User: The target is 30S ribosomal protein S6 from land plants, a component of the small ribosomal subunit, and the binder is a nanobody.

Target sequence: MPLYDFVVMVKPAVDRRGLVELMKRLGERVYSRNGVVTNIKSFGRVNLAYGIRKRDGRFFEGQMMQMSIMVPPAFPQELNFLNKDERLLRWMLIKNRGNNWSKVGKET

Starting nanobody: EVKLVESGGGLVQPGGSLRLSCAASGSISGFILMGWYRQTPGKQRDLVADIIGDRDARYGDSVKGRFTISRDNTKNTVYLQMNSLKPEDTAVYYCYGDTLRGGGYWGQGTQVTVSS

Here is the predicted structure of the unmutated complex.
């Protein structure tokens, strides 16, 4: 089962509760597709050198989160809903070649 | 299920320090956020500090610069280092954790009393 790093950049105006809710929504999609979340990292607020243009303006700052996931190969097709989420500046899914697995099942 | 257990509370003189610990038990690998709230009688629980992941910390205005939250994912534990304590910091301190798949979980609280 492929391992990905799921990276999201969230608008700076999104408060902490909204950020947590977004991450829960992403996690629900992973688990509903028989995946697991193996790690969560937050990089806090980060500066964007070139800015990201959205309908409501150009953003030179964002809140960067990473979720390490193991999901079926078809999972990337499930991510279209992110293109409609106005809280997101950018997202990407980076395939990992199985290195540095952090597992729910490895904790026993 | 997930349980949160606080320790480290007690009586301390003004200007002193305490370190609170909150250990999570059960099968947990998915806390998005862990943190601390405090409550005095007759008031709502107020945010003291929280942390997303292992480094993204936020503090209440009254504790900035005096308290430090940290998280040790290898021990499923969150800590609150409380320095320069004041009588106004007297409260019951509650650990809080918000998991990816469940709801939020609260500890039972630990009393911190700052008095000479």
């Amino acid at each position: 089962m492929p391992l990905y790093d799921f990276v999201v950049m969230v608008k700076p105006a999104v408060d902490r509760r909204g950020l947590v809710e977004l991450m829960k929504r992403l996690g629900e999609r992973v688990y509903s597709r028989n995946g697991v979340v193996t790690n969560i990292k937050s990089f806090g607020r980060v500066n964007l050198a070139y800015g990201i243009r959205k309908r409501d303006g150009r953003f030179f700052e964002g809140q960067m989160m990473q979720m390490s996931i193991m999901v079926p190969p078809a999972f990337p097709q499930e991510l279209n809903f992110l293109n409609k989420d106005e809280r997101l500046l950018r997202w990407m899914l980076i395939k990992n070649r199985g290195n540095n697995w952090s597992k729910v099942g490895k904790e026993t | 299920e997930v349980k949160l257990v606080e320790s480290g509370g007690g009586l301390v003189q003004p200007g002193g320090s305490l370190r609170l610990s909150c250990a999570a038990s059960g099968s947990i690998s998915g806390f998005i956020l862990m943190g601390w709230y405090r409550q005095t009688p007759g008031k709502q629980r107020d945010l003291v500090a929280d942390i997303i992941g292992d480094r993204d910390a936020r503090y209440g205005d009254s504790v900035k610069g005096r308290f430090t939250i940290s998280r040790d994912n290898t021990k499923n534990t969150v800590y609150l280092q409380m320095n320069s304590l004041k009588p106004e910091d007297t409260a019951v301190y509650y650990c809080y954790g918000d998991t990816l798949r469940g709801g939020g979980y609260w500890g039972q609280g630990t009393q911190v009393t700052v008095s000479s």

What does the site look like?

Reply: It spans a helical stretch of the target, from Arg16 to Tyr31, and strands carrying Val37 to Ser42, Met65 and Met67. Charged residues such as Arg16 and Lys24 lie beside nonpolar ones such as Val20, Met23 and Ile40. Numbering is sequential along each chain, with no antibody scheme. All structures and binding outcomes here are computed, not measured.

User: Does binding survive the nanobody replacements Leu33→Arg, Ile51→Val and Gly53→Pro intact?

Reply: No, it is predicted to weaken sharply, with no reliable pose. Leu33 in CDR1 normally rests on target Val20, while Ile51 and Gly53 in CDR2 only graze the target. A charge beside valine or a proline stiffening the loop could each be responsible. The start remains the running best.

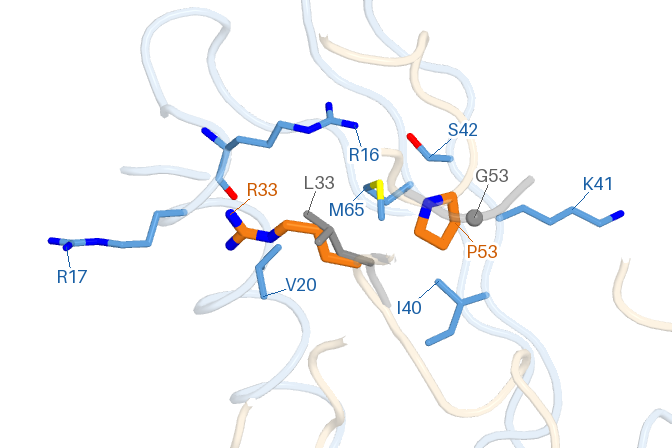
Leu33→Arg and Gly53→Pro, laid onto the earlier pose near target Arg16, Val20 and Ile40, with old side chains gray, new ones orange and target residues blue. These views use one predicted model apiece and draw its polar contacts as dashes; a bond that most other predictions lack is treated as absent in the text.

User: Are Ile52→Leu, Arg55→Asp and Arg101→Leu expected to increase affinity?

Reply: Yes, an increase is expected. Leu52 keeps the contacts with target Arg16, Ser42 and Met65, and Asp55 only brushes the target. Leu101 in CDR3 adds target Glu28 to the existing Tyr31 contact, and binder Ile32 reaches target Ile40. Shedding positive charge may suit this partly basic site, though no replacement is isolated. All three enter the running best.

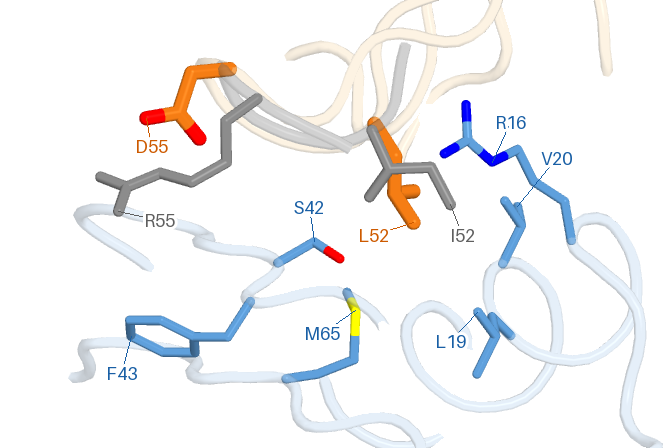
Ile52→Leu and Arg55→Asp near target Arg16, Ser42 and Met65.

User: What's the likely effect of Leu33→Thr, Tyr96→Pro and Leu101→Ile?

Reply: Likely a large loss in binding, so none is kept. The smaller Thr33 hardly reaches target Val20, and binder Gly102 loses its backbone hydrogen bond to target Lys24. Ile101 packs as leucine does. Position 96 has no steady contact either way, but proline may distort the approach to CDR3.

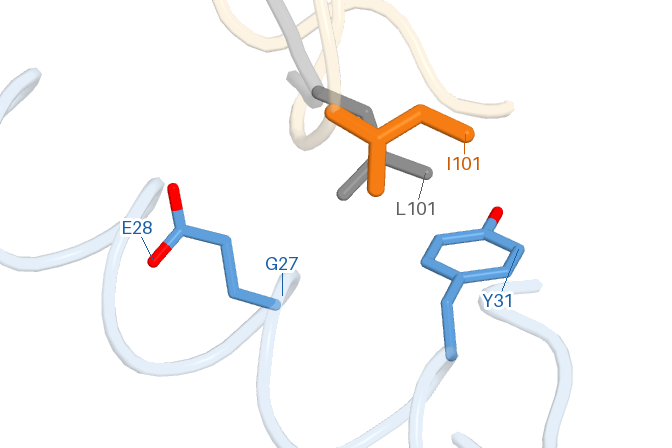
Leu101→Ile beside target Gly27, Glu28 and Tyr31.

User: Will Gly53→Phe let the binder engage more strongly?

Reply: No, far less strongly in the prediction, which finds no dependable pose. Gly53 lies just at the edge of target Ile40. This lone replacement suggests that the loop lacks room for a ring or needs glycine's flexibility. Glycine stays.

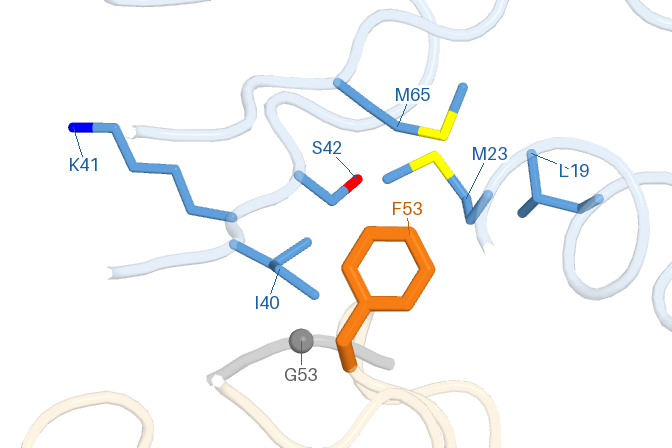
Gly53→Phe near target Met23, Ile40 and Met65.

User: Do Leu33→Phe and Asp55→Tyr raise, lower or preserve binding?

Reply: They lower predicted binding greatly and are dropped. Phe33 still meets target Val20, and Tyr55 gives up only a faint touch on target Ser42. The contacts don't explain a loss this large.

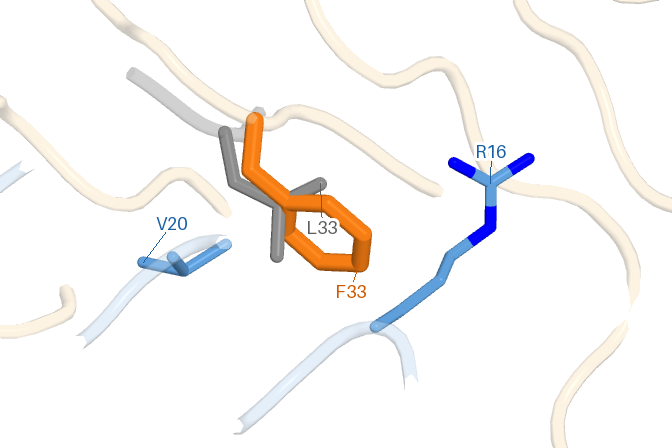
Leu33→Phe beside target Arg16 and Val20.

User: Does binding survive Ile32→Val, Asp54→Asn and Leu101→Arg intact?

Reply: Yes, it is predicted to hold about level. Val32 keeps target Val20 and Met23 but loses Ile40, and Arg101 loses target Glu28. Meanwhile Asn54 hydrogen-bonds to target Asn39 and pairs backbones with Ile40. Gains and losses may cancel, and the running best is unchanged.

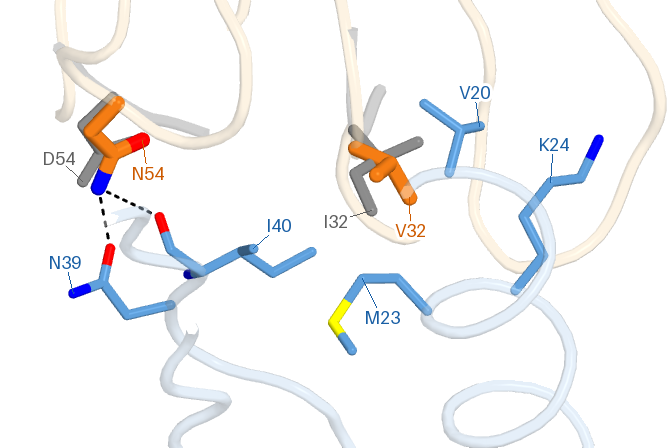
Ile32→Val and Asp54→Asn near target Met23, Asn39 and Ile40.

User: Are Ile51→Val and Asp56→Ser expected to increase affinity?

Reply: No, a large decrease is expected, and neither is kept. Asp56 forms a salt bridge with target Arg16 and a hydrogen bond with target Ser42, whereas serine retains only a backbone bond to Arg16. Losing the carboxylate is a plausible cause, although Val51, still marginal to the interface, could contribute.

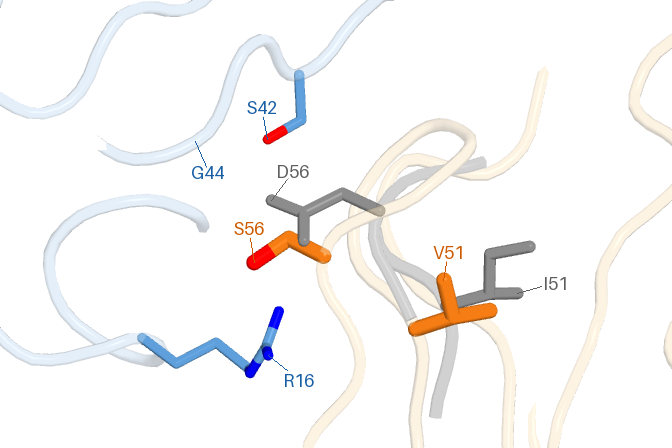
Asp56→Ser and Ile51→Val near target Arg16 and Ser42.

User: What's the likely effect of Thr99→Pro?

Reply: Likely no real change in binding. Thr99 skims target Lys24, and Pro99 makes a backbone hydrogen bond to it. CDR3 appears to tolerate the rigid residue here without benefiting, so threonine stays.

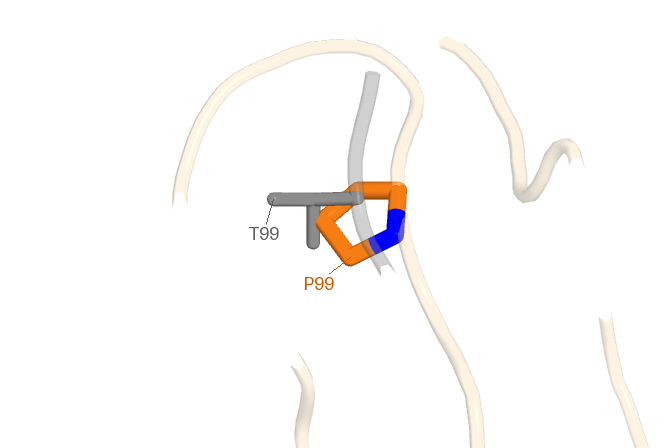
Thr99→Pro, with no target residue close enough to be drawn.

User: Will Arg58→Asp and Leu101→Trp let the binder engage more strongly?

Reply: No, less strongly, the prediction says. Asp58 removes a positive charge near target Arg16, which looks helpful, but forms no salt bridge with it. Trp101 keeps target Tyr31 and loses Glu28. Either could account for the decline, and both are set aside.

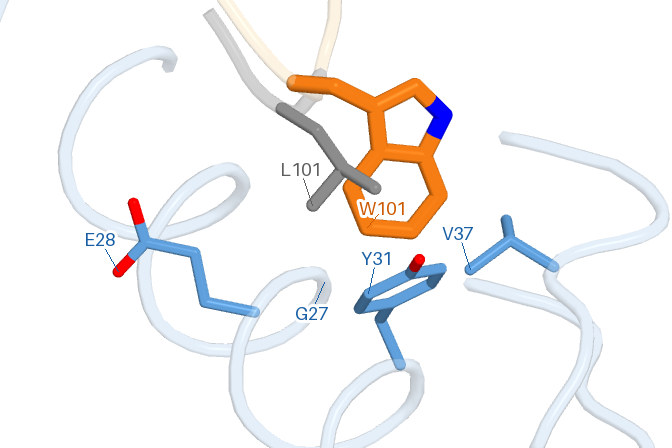
Leu101→Trp near target Gly27, Glu28 and Tyr31.

User: Does Leu100→Trp raise, lower or preserve binding?

Reply: It roughly preserves predicted binding. Leu100 sits on target Gly27, Val37 and Ile40, and the larger ring also reaches Lys24, Tyr31 and Met67. However, binder Leu33 leaves target Val20, and binder Leu52 leaves target Arg16 and Ser42. The bulk seems to trade one set of contacts for another, so leucine stays.

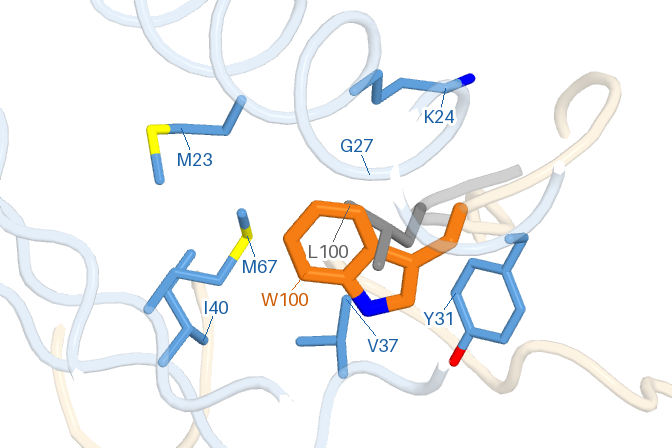
Leu100→Trp among target Lys24, Tyr31, Val37, Ile40 and Met67.

User: Does binding survive Asp98→Glu intact?

Reply: Yes, and it is predicted to improve. Asp98 in CDR3 forms a salt bridge with target Lys24. Glutamate, one carbon longer, bridges both Lys24 and Arg17. That second pairing probably outweighs the nearby negative charge of target Glu21 and the lost packing on Val20. Glu98 joins the running best.

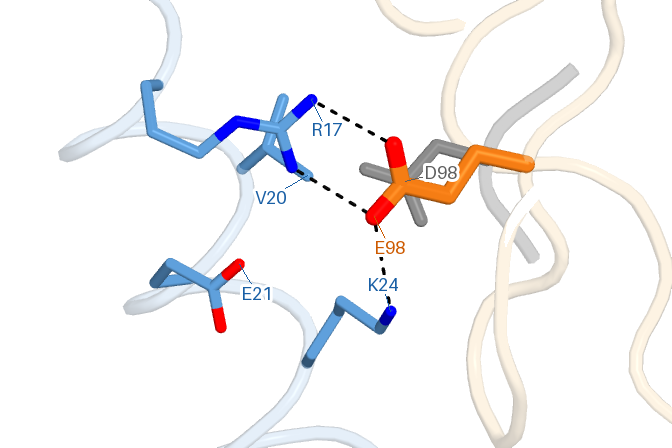
Asp98→Glu near target Arg17, Glu21 and Lys24.

User: Are Asp56→Trp, Leu101→Phe and Gly102→Ala expected to increase affinity?

Reply: No, a decrease is expected, so none carries forward. Trp56 spreads over target Leu19, Ser42, Gly44, Arg45 and Gln63 but forfeits the Arg16 salt bridge. Phe101 exchanges target Glu28 for Gly27, and Ala102 keeps the backbone bond to target Lys24. As with serine at 56, the missing charge may matter, and broader packing apparently cannot make up for it.

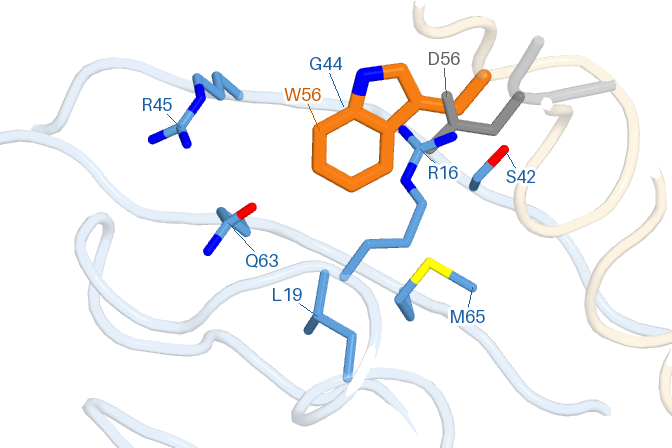
Asp56→Trp near target Arg16, Leu19, Ser42 and Arg45.

User: What's the likely effect of Asp50→Glu?

Reply: Likely little change in binding. Both acids pack against target Arg16 and form a salt bridge with it. Unlike at position 98, the extra length finds no second partner, which may be why it brings no gain. Asp50 stays.

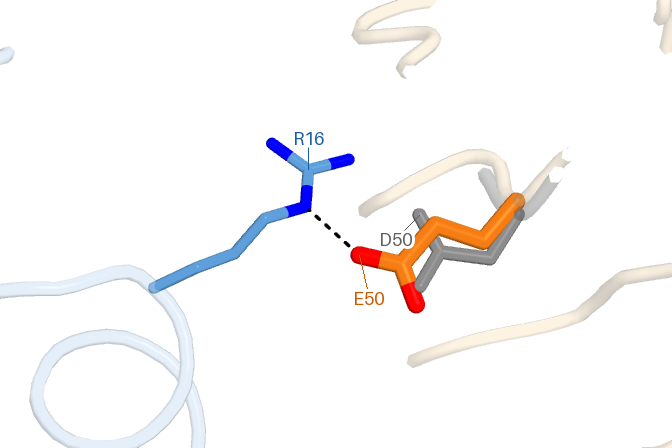
Asp50→Glu beside target Arg16.

User: Will Gly30→Trp and Ile32→Val let the binder engage more strongly?

Reply: Yes, more strongly in the model. Gly30 in CDR1 has no steady contact, whereas Trp30 lies along the target strand from Val37 to Ile40 and hydrogen-bonds to Tyr31 and the Thr38 backbone. Val32 holds target Met23 and Ile40 but loses Val20. The newly covered surface probably explains the gain, though tryptophan is not tested alone. Both enter the running best.

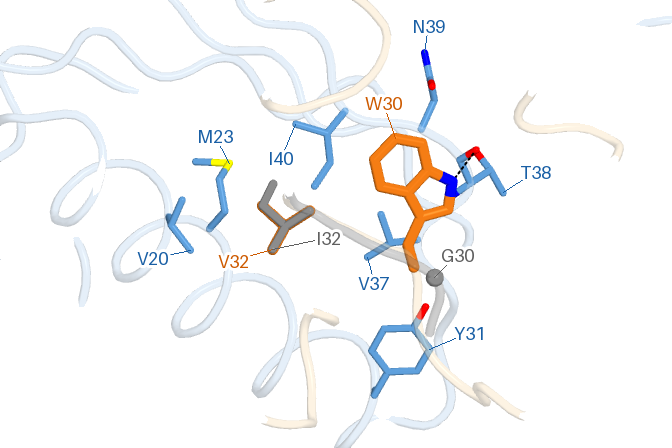
Gly30→Trp and Ile32→Val near target Met23, Tyr31, Val37, Thr38 and Ile40.

User: Do Ile28→Trp, Val32→Met and Arg58→Asp raise, lower or preserve binding?

Reply: They lower predicted binding steeply and are dropped. Met32 regains target Val20, but Trp28 finds no steady contact and Asp58 drifts from target Arg16. Binder Ser29 and Trp30 lose their contacts with target Tyr31, and Trp30 also leaves Val37, suggesting that added bulk displaces CDR1.

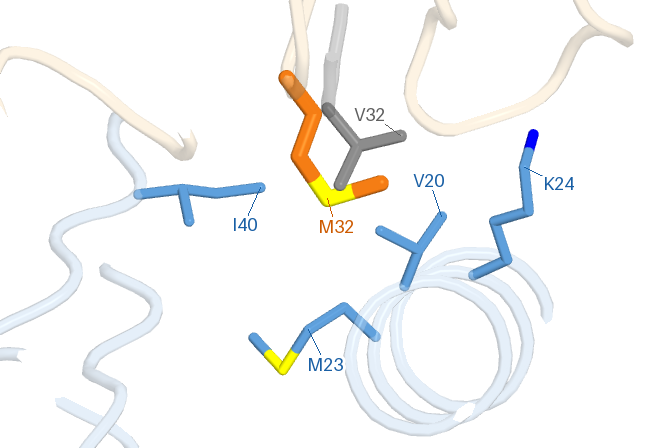
Val32→Met near target Val20, Met23 and Ile40.

User: Does binding survive Asp50→Trp, Asp54→Trp and Leu101→Phe intact?

Reply: No, predicted binding falls drastically, with no trustworthy pose. In the running best, which stands, Asp50 pairs with target Arg16, Asp54 now hydrogen-bonds to target Asn39 and Ile40, and Leu101 covers target Glu28 and Tyr31. Two bulky rings replacing small acids may crowd CDR2.

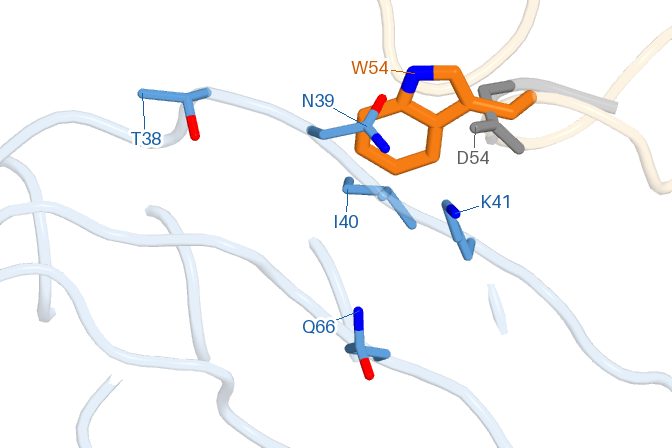
Asp54→Trp, laid onto the earlier pose near target Asn39, Ile40 and Lys41.

User: Are Asp54→Gln and Gly102→Ser expected to increase affinity?

Reply: No, essentially no change is expected, and neither is adopted. Gln54 loses target Asn39 and Lys41 but keeps the backbone pairing with Ile40, and Ser102 keeps the backbone bond to target Lys24. Such bonds depend little on the side chain, which may explain the tolerance.

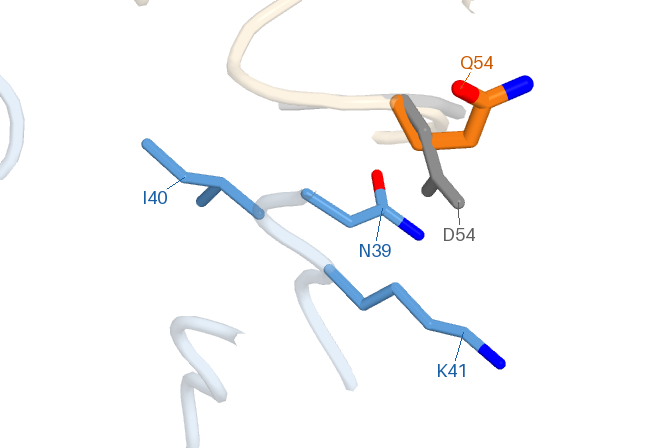
Asp54→Gln beside target Asn39, Ile40 and Lys41.

User: What's the likely effect of Glu98→Leu, Gly102→Pro and Gly103→Leu?

Reply: Likely a severe loss in binding, with no credible pose, so all are discarded. Leucine cannot make Glu98's salt bridges to target Arg17 and Lys24. Replacing two glycines near Lys24 may also reshape CDR3, and the effects cannot be separated.

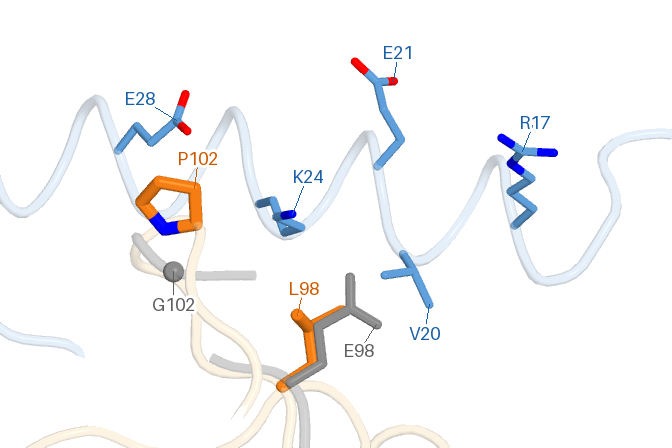
Glu98→Leu and Gly102→Pro near target Arg17, Glu21 and Lys24.

User: Will Leu33→Phe and Ile51→Val let the binder engage more strongly?

Reply: No, it is predicted to engage less strongly. Phe33 still rests on target Val20 and Val51 still grazes target Arg16, while binder Leu100 loses target Tyr31. These small shifts explain little, and neither replacement is kept.

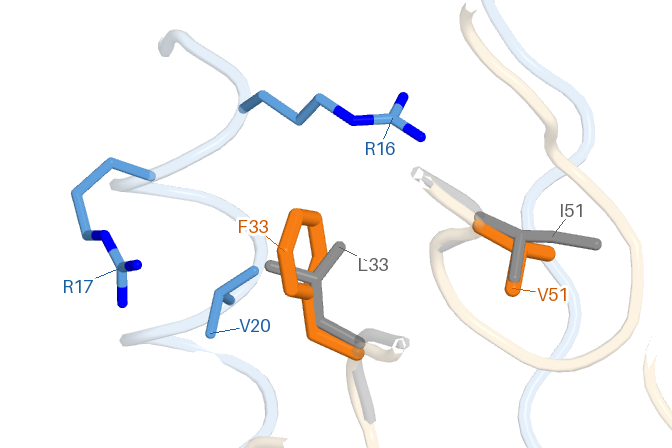
Leu33→Phe and Ile51→Val near target Arg16, Arg17 and Val20.

User: Which design is best overall, and what does this target want?

Reply: The best carries Gly30→Trp, Ile32→Val, Ile52→Leu, Arg55→Asp, Asp98→Glu and Arg101→Leu. It has a confidently modelled interface and far better predicted binding than the start.

Final nanobody: EVKLVESGGGLVQPGGSLRLSCAASGSISWFVLMGWYRQTPGKQRDLVADILGDDDARYGDSVKGRFTISRDNTKNTVYLQMNSLKPEDTAVYYCYGETLLGGGYWGQGTQVTVSS

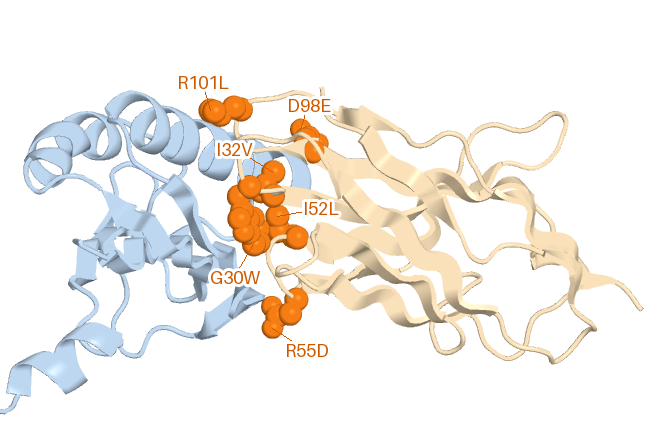
The final complex, with the target pale blue, the binder pale orange and side chains that differ from the start as orange spheres.

The predictions favor acids facing the target's basic helix: binder Asp56 and either acid at 50 for Arg16, and Glu98, long enough to reach both Arg17 and Lys24. They favor nonpolar cover nearby, with binder Trp30 along the target's Val37 to Ile40 strand, Val32 on Met23 and Ile40, Leu33 on Val20, Leu52 against Leu19 and Met65, and Leu100 and Leu101 around Tyr31. Binder positions 54 and 102 contribute backbone bonds and accept some modest polar replacements.

The predictions argue against bulk at binder Gly53 and against removing the acids at 50, 56 or 98. Every round replacing Leu33, Ile51 or Arg58 also fares worse, although these positions, like those acids, are only ever given up alongside other changes. Larger rings are no general remedy: tryptophan accompanies a predicted gain at 30, where it covers unused surface, but brings none at 100, where leucine already packs.